# Fitting a helical minibinder to a Clostridium kluyveri phage-related protein

The site on this phage-related protein from Clostridium kluyveri mixes leucines and isoleucines with charged side chains and exposed backbone. A binder has to cover the greasy surface while leaving the polar groups either in water or with suitable partners. Every structure and binding effect described here comes from computation, not measurement.

Target sequence: MSENTDMKQLGVEVELDRKRRLVFDLNALCDIEEKYESVDNAIKAVGKFGKGGMKDLRYMLWKGLSNEDEKLTEEDAGRLMDTPMLGVLTDKLLLALGISLPPKNESKNEETKGTDAAKK

Starting binder, 91 residues: SERERARRIARRLIEAIARGEGSREEFEEIAEEGYRLNLGLFIDELREAIRRVPDERLRRTLEEMVREALKVGPEKVINALIIAGLYLQAQ

The two are predicted to dock like this:
């Protein structure tokens, strides 16, 4: 049995056109690594506000929203960014990445191992 | 004392992040010393080290990241700080 814990929340709630969740699952992280070579590079690209970083923010937002809404396009994600709260959005994106990325020393899975503590 | 050791490690990490240089791997090595010692105590000392950061913009960003990450879980705080540090290096 290799299932993850059912109640672990890895996503970050964000208010856009409606309440949505930012989740960087494995597919999203793989896509990000393919495009930027590393998640670290993607983070740095987003950090270049006003120097081309807006397109990278749009891409990252798209990847973070795609877990919940697989039909969303990158252009759709860009339309959601038309609100004047980009700083808040960026902070939530960084938080979602931070909670999703495993530390180097925690690369092995940590699964719920039964019913002992969780039933109480 | 264990608290003094946690404080030294926390200051090392925050100072490394604040210098605006370094890799995620370098930050993770320092952080591992801290949470191997005592995760809760290390987080307390990280919050104190952040309060002493002179750059107001950096300080506020790191304080907010810790506050928000703690809502998810104390084990997520360090990774969130490191990610914020990398973002701020690029600005």
């Amino acid at each position: 049995m290799s299932e993850n814990t059912d109640m672990k929340q890895l996503g970050v709630e964000v208010e856009l056109d409606r309440k949505r969740r930012l989740v960087f699952d494995l597919n999203a992280l793989c896509d990000i690594e393919e495009k930027y070579e590393s998640v670290d590079n993607a983070i740095k690209a987003v950090g270049k506000f006003g120097k081309g970083g807006m397109k990278d923010l749009r891409y990252m937002l798209w990847k973070g929203l795609s877990n919940e809404d697989e039909k969303l396009t990158e252009e759709d994600a860009g339309r959601l960014m038309d609100t004047p709260m980009l700083g808040v959005l960026t902070d939530k994106l960084l938080l979602a990445l931070g909670i999703s990325l495993p530390p180097k020393n925690e690369s092995k899975n940590e699964e719920t191992k039964g019913t002992d503590a969780a039933k109480k | 004392s264990e608290r003094e050791r946690a404080r030294r490690i926390a200051r090392r990490l925050i100072e490394a992040i604040a210098r605006g240089e370094g890799s995620r791997e370098e930050f993770e090595e320092i952080a591992e010393e801290g949470y191997r010692l005592n995760l809760g105590l290390f987080i307390d000392e990280l919050r104190e080290a952040i309060r002493r950061v002179p750059d107001e913009r950096l300080r506020r960003t790191l304080e907010e990241m810790v506050r928000e990450a703690l809502k998810v879980g104390p084990e997520k705080v360090i990774n969130a700080l490191i990610i914020a540090g990398l973002y701020l290096q690029a600005q």

Each mutant is built on the best design so far, called the incumbent, and compared with it. All substitutions are in the binder.

## 1. Asn79Phe

Asn79Phe makes predicted binding weaker, so the starting design stays. On binder helix 5, Asn79 hydrogen-bonds to the backbone of target Gly98 and Leu101. Phenylalanine still rests on Gly98 and reaches target Pro103, but its ring cannot make those bonds, and the added packing apparently does not compensate.

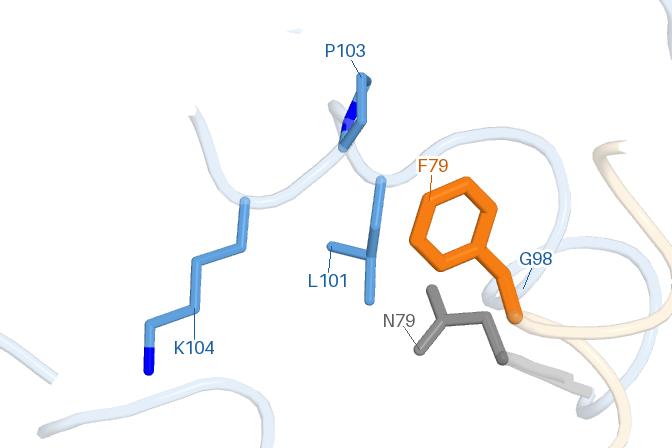
Asn79Phe beside target Gly98, Leu101 and Pro103, with the old side chain gray, the new one orange and target residues blue. In every panel, a dashed line is a polar contact in that particular model; a bond that most other predictions lack is treated as absent in the text.

## 2. Tyr35Arg

Tyr35Arg improves predicted affinity for the target and is carried forward. Neither side chain at this helix 2 position holds a steady contact with the target. The binder settles into a different pose, but the contacts do not explain the gain.

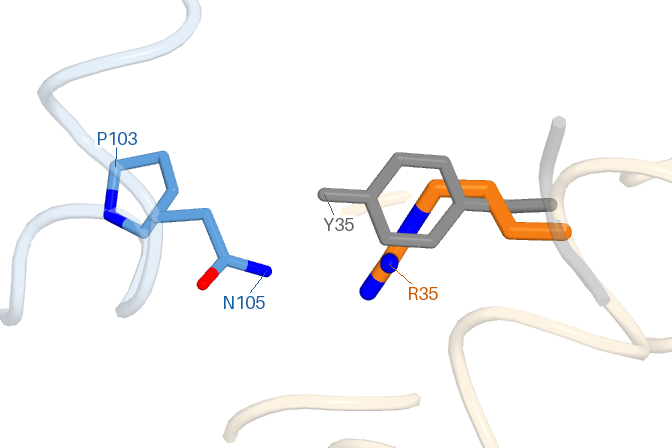
Tyr35Arg, shown with target Pro103 and Asn105.

## 3. Glu68Asp

Relative to the incumbent, Glu68Asp is predicted to bind worse and is dropped. Glu68 on helix 4 lies against target Leu95. Aspartate keeps the charge but is one methylene shorter, and only grazes target Lys92 and Leu95, so lost packing may be the cost. The pose shifts, and a new hydrogen bond from binder Glu28 to the backbone of target Lys104 does not rescue it.

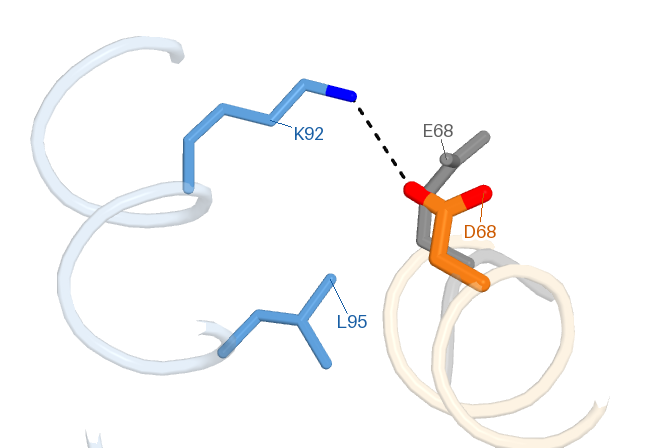
Glu68Asp beside target Lys92 and Leu95.

## 4. Glu68Ala/Ile83Leu

Glu68Ala/Ile83Leu is expected to strongly disfavor complex formation, and neither substitution is kept. Ala68 still touches target Leu95. On helix 5, Leu83 retains isoleucine's contacts with target Ile43 and Leu101 but trades Leu94 for Leu97 as the pose moves. Moving a side chain's branch point can spoil a hydrophobic fit, although the truncation at 68 could equally be responsible.

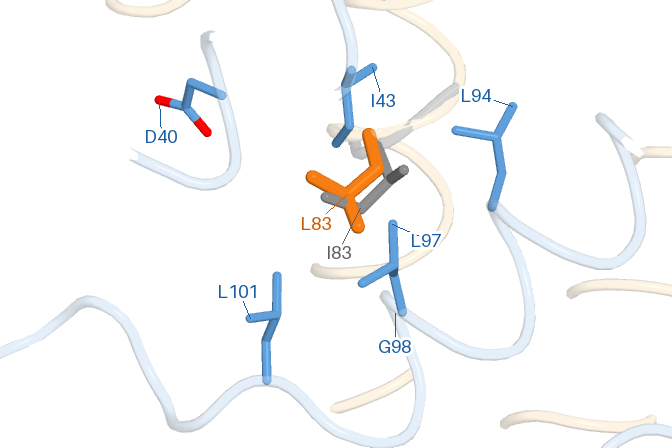
Ile83Leu among target Ile43, Leu94, Leu97 and Leu101.

## 5. Ala69Arg/Ala90Gly

Ala69Arg/Ala90Gly makes predicted binding far weaker and is discarded. In the incumbent, Ala69 on helix 4 brushes target Leu95, and Ala90 on helix 5 sits against target Lys44 and Gly47. The mutant cannot be placed reliably on the target, so its contacts are unknown. Arginine might crowd the interface, or glycine might loosen the helix end, but this pair cannot separate the two.

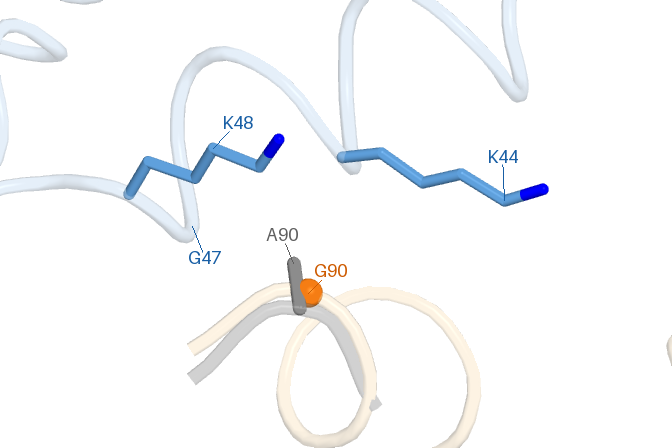
Ala90Gly, with the mutant laid onto the earlier design's pose, beside target Lys44, Gly47 and Lys48.

## 6. Arg24Thr/Arg36Asp

Arg24Thr/Arg36Asp weakens computed affinity for the target, and the incumbent stands. Both positions are on helix 2. Thr24 replaces arginine's salt bridge to target Asp40 with a hydrogen bond, while Asp36 has no steady partner. The pose shifts, and binder Asn79 loses its bond to the backbone of target Gly98. These losses plausibly outweigh any relief from removing positive charges near target Lys104 and Lys108.

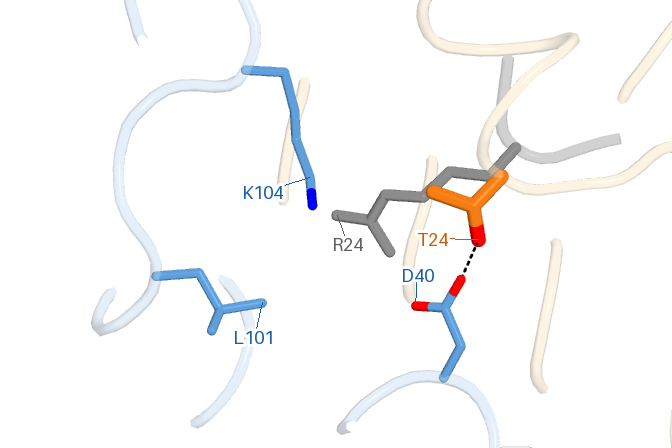
Arg24Thr beside target Asp40, Leu101 and Lys104.

## 7. Ala80Val/Ala90Ser

Relative to the incumbent, Ala80Val/Ala90Ser is predicted to bind better, and both helix 5 substitutions are kept. Ala80 hardly reaches target Leu95 and Gly98, whereas valine nestles against them. Ser90 keeps alanine's contacts with target Lys44 and Gly47 and adds a hydrogen bond to the Lys44 backbone. In the shifted pose, binder Met65 moves from target Leu95 to Asp91. Filling space at 80 is a reasonable explanation, though neither substitution is tested alone.

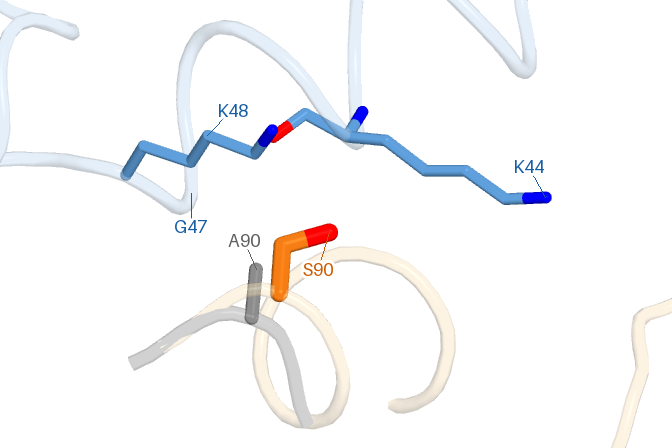
Ala90Ser beside target Lys44, Gly47 and Lys48.

## 8. Tyr87Gln

Tyr87Gln is predicted to strongly disfavor complex formation and is rejected. From helix 5, Tyr87 spans target Val46, Gly47, Thr90 and Leu94, bridging two helical stretches. Glutamine reaches only target Ile43 and Leu94. Elsewhere, binder Glu28 gains contact with target Pro103, and binder Lys76 loses a bond to the backbone of target Leu101. The large penalty from a single substitution suggests that the broad aromatic ring is an anchor.

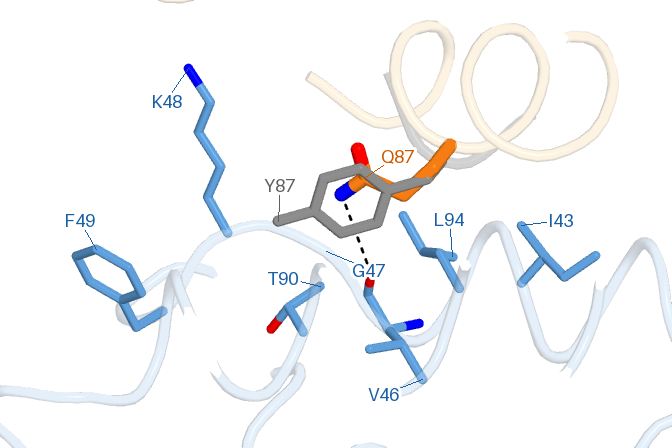
Tyr87Gln among target Ile43, Val46, Gly47, Thr90 and Leu94.

## 9. Arg24Tyr/Asn79His

Arg24Tyr/Asn79His makes modelled binding much weaker and is not kept. Tyr24 touches target Asp40 but cannot form a salt bridge. His79 still hydrogen-bonds to the backbone of target Gly98 and meets Pro103, but loses the bond to target Leu101. The blame cannot be divided, yet the result agrees with mutants 1 and 6: contact alone seems a poor replacement for well-matched polar partners here.

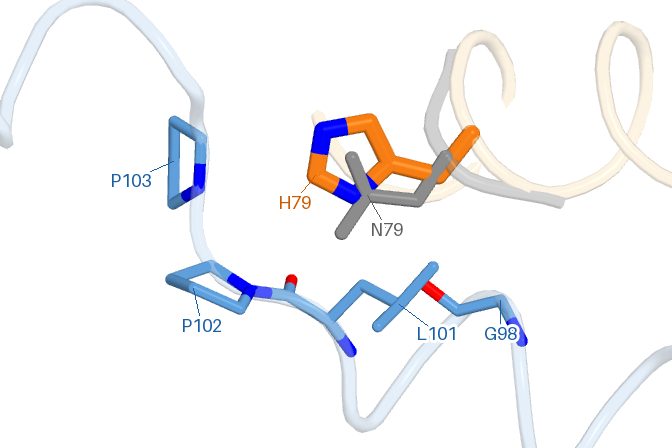
Asn79His beside target Gly98, Leu101 and Pro103.

## 10. Ala84Lys/Gln89Leu

Ala84Lys/Gln89Leu improves predicted affinity for the target and becomes the incumbent. Ala84 on helix 5 has no steady target contact, but the long, positive lysine forms a salt bridge with target Asp91. Gln89 only skims target Lys44, and leucine there makes no lasting contact. The new charge pair is the visible explanation, although leucine's preference for helices could also contribute.

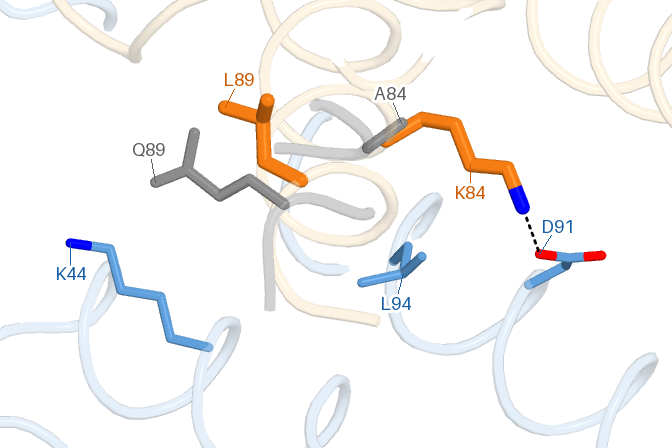
Ala84Lys/Gln89Leu with target Lys44, Asp91 and Leu94.

## 11. Ser90Val

Relative to the incumbent, Ser90Val is expected to bind about the same, so serine stays. In this incumbent, Ser90 touches target Lys44 without its earlier hydrogen bond. Valine contacts target Lys44 and Gly47, and binder Gln91 gains a bond to the Gly47 backbone. The serine hydroxyl therefore looks dispensable.

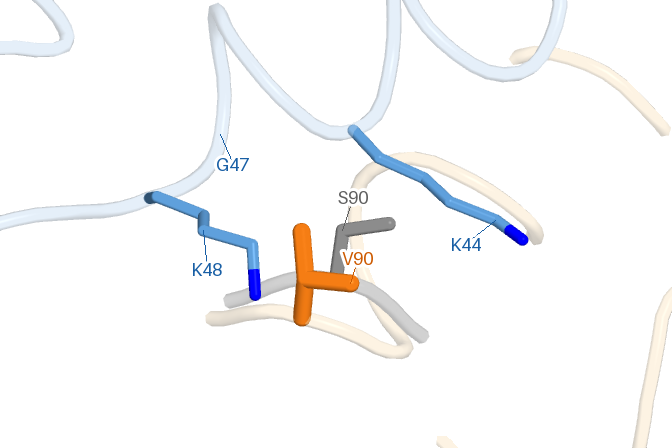
Ser90Val beside target Lys44, Gly47 and Lys48.

## 12. Lys76Pro/Ser90Gly

Lys76Pro/Ser90Gly leaves predicted complex formation essentially unaffected and is not adopted. Lys76 on helix 5 lies against target Ile99 and bonds to its backbone, whereas proline only grazes target Gly98 and Ile99. Gly90 makes faint contact with target Lys44, Gly47 and Lys48. The contacts do not explain why these losses cost so little. Tolerance of glycine points to Ala69Arg as the likelier problem in mutant 5, though the background differs.

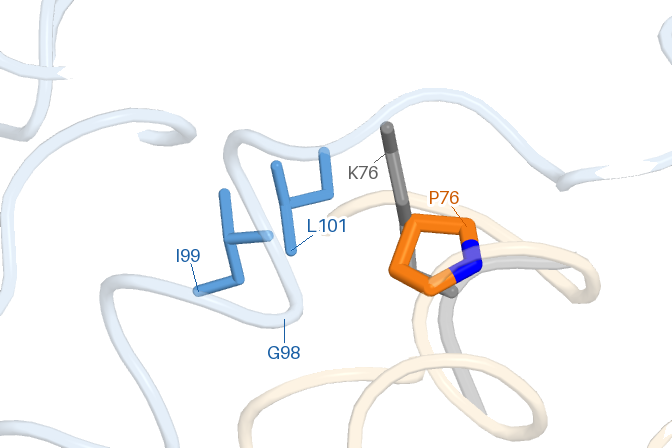
Lys76Pro beside target Gly98, Ile99 and Leu101.

## 13. Val72Phe/Ser90Gln

Val72Phe/Ser90Gln makes little difference to predicted binding, and the incumbent remains. On helix 4, Phe72 keeps valine's contact with target Ile99 and extends to target Leu10. Gln90 rests on target Lys44 and Gly47, and binder Gln91 again bonds to the Gly47 backbone. Extra contact at these positions appears to bring no net benefit.

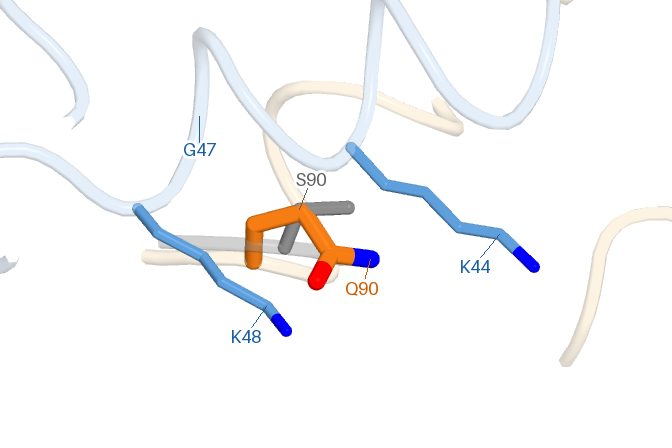
Ser90Gln beside target Lys44, Gly47 and Lys48.

## 14. Glu32Lys/Thr61Ser

Glu32Lys/Thr61Ser leaves computed affinity for the target about as it is, and neither substitution is retained. On helix 2, Lys32 gives up glutamate's hydrogen bond to target Asn105. On helix 4, Ser61 hydrogen-bonds to target Asp91, where threonine simply packs. The pose shifts, and the loss and gain may cancel or may both be minor.

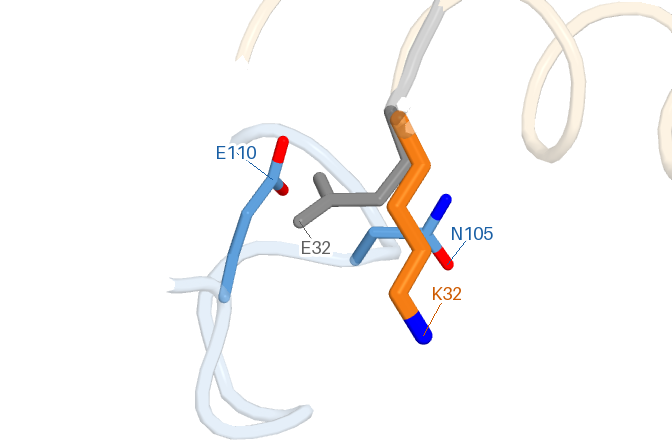
Glu32Lys, with the old binder laid onto the new pose, near target Asn105 and Glu110.

## 15. Glu68Tyr/Lys76Leu

Relative to the incumbent, Glu68Tyr/Lys76Leu is predicted to bind about the same and is set aside. Tyr68 stays on target Leu95, reaches target Val12 and bonds to the backbone of target Gly11. Leu76 touches target Ile99 without lysine's hydrogen bond. Read alongside mutants 3 and 4, this suggests that size matters more than negative charge at binder position 68.

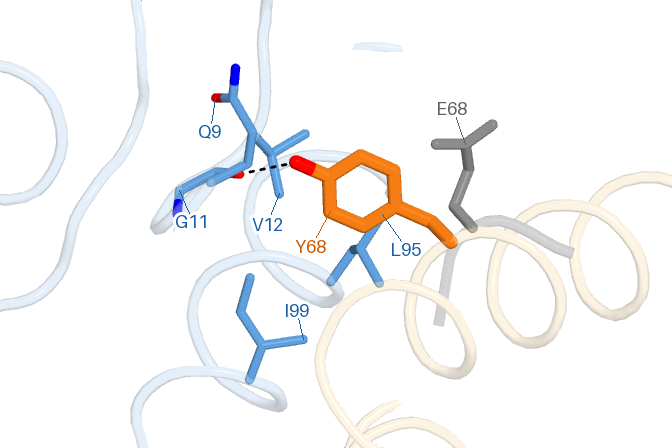
Glu68Tyr beside target Gly11, Val12 and Leu95.

## 16. Glu28Arg/Lys76Arg

Glu28Arg/Lys76Arg is expected to leave complex formation largely unaffected and is not carried forward. Glu28 on helix 2 only brushes target Asn105, while arginine forms a salt bridge with target Asp40. Arg76 keeps lysine's interactions with target Ile99 and adds a bond to the backbone of target Leu101. Binder Arg24 already pairs with that aspartate in the incumbent, which may limit the value of another partner.

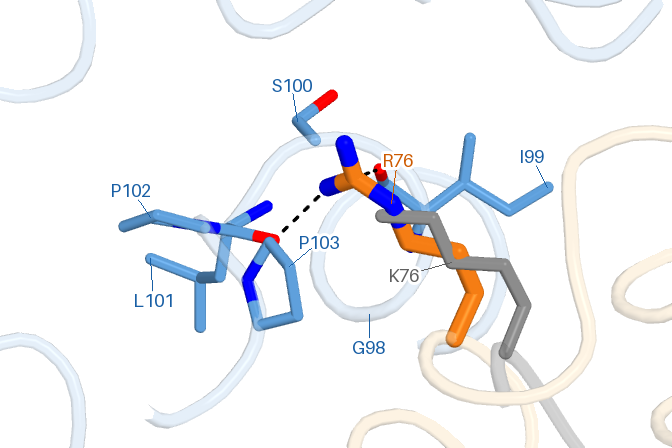
Lys76Arg beside target Ile99, Ser100 and Leu101.

## What this target asks of a binder

The best design is mutant 10, which carries Tyr35Arg/Ala80Val/Ala84Lys/Gln89Leu/Ala90Ser. It is predicted to bind far better than the starting design, and its interface is modelled with confidence.

Final sequence: SERERARRIARRLIEAIARGEGSREEFEEIAEEGRRLNLGLFIDELREAIRRVPDERLRRTLEEMVREALKVGPEKVINVLIIKGLYLLSQ

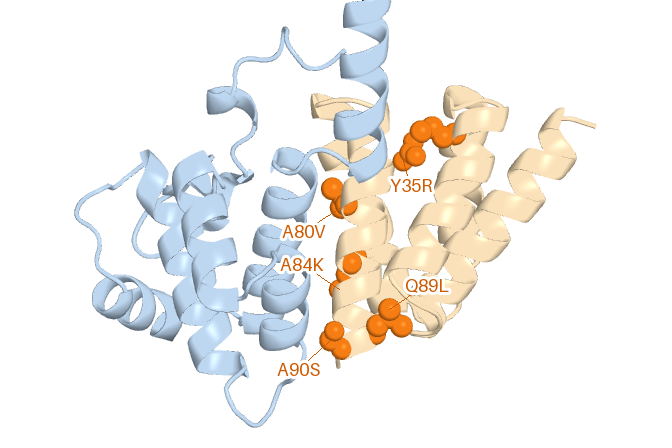
The whole final complex, with the target pale blue, the binder pale orange and side chains that differ from the start as orange spheres.

The predictions favor a hydrophobic face on binder helix 5. It has a broad aromatic ring at 87, with Val80, Ile83 and Leu86 together covering target Ile43, Leu94, Leu95 and Leu97. Helix 4 supports it with Met65 and a long side chain at 68. Around this face, the predictions favor specific polar partners: binder Asn79 for the backbone of target Gly98 and Leu101, binder Arg24 for target Asp40, and probably binder Lys84 for target Asp91. Arginine at binder position 35 also helps, for reasons the contacts leave open.

Binder positions 76 and 90 tolerate varied side chains, and reaching toward the target's N-terminal residues brings no clear predicted gain. The changes to avoid are removing the ring at 87, putting a ring at 79 and shortening 68. On the less certain evidence of paired substitutions, the predictions also argue against neutralizing 24, rebranching 83 or placing arginine at 69.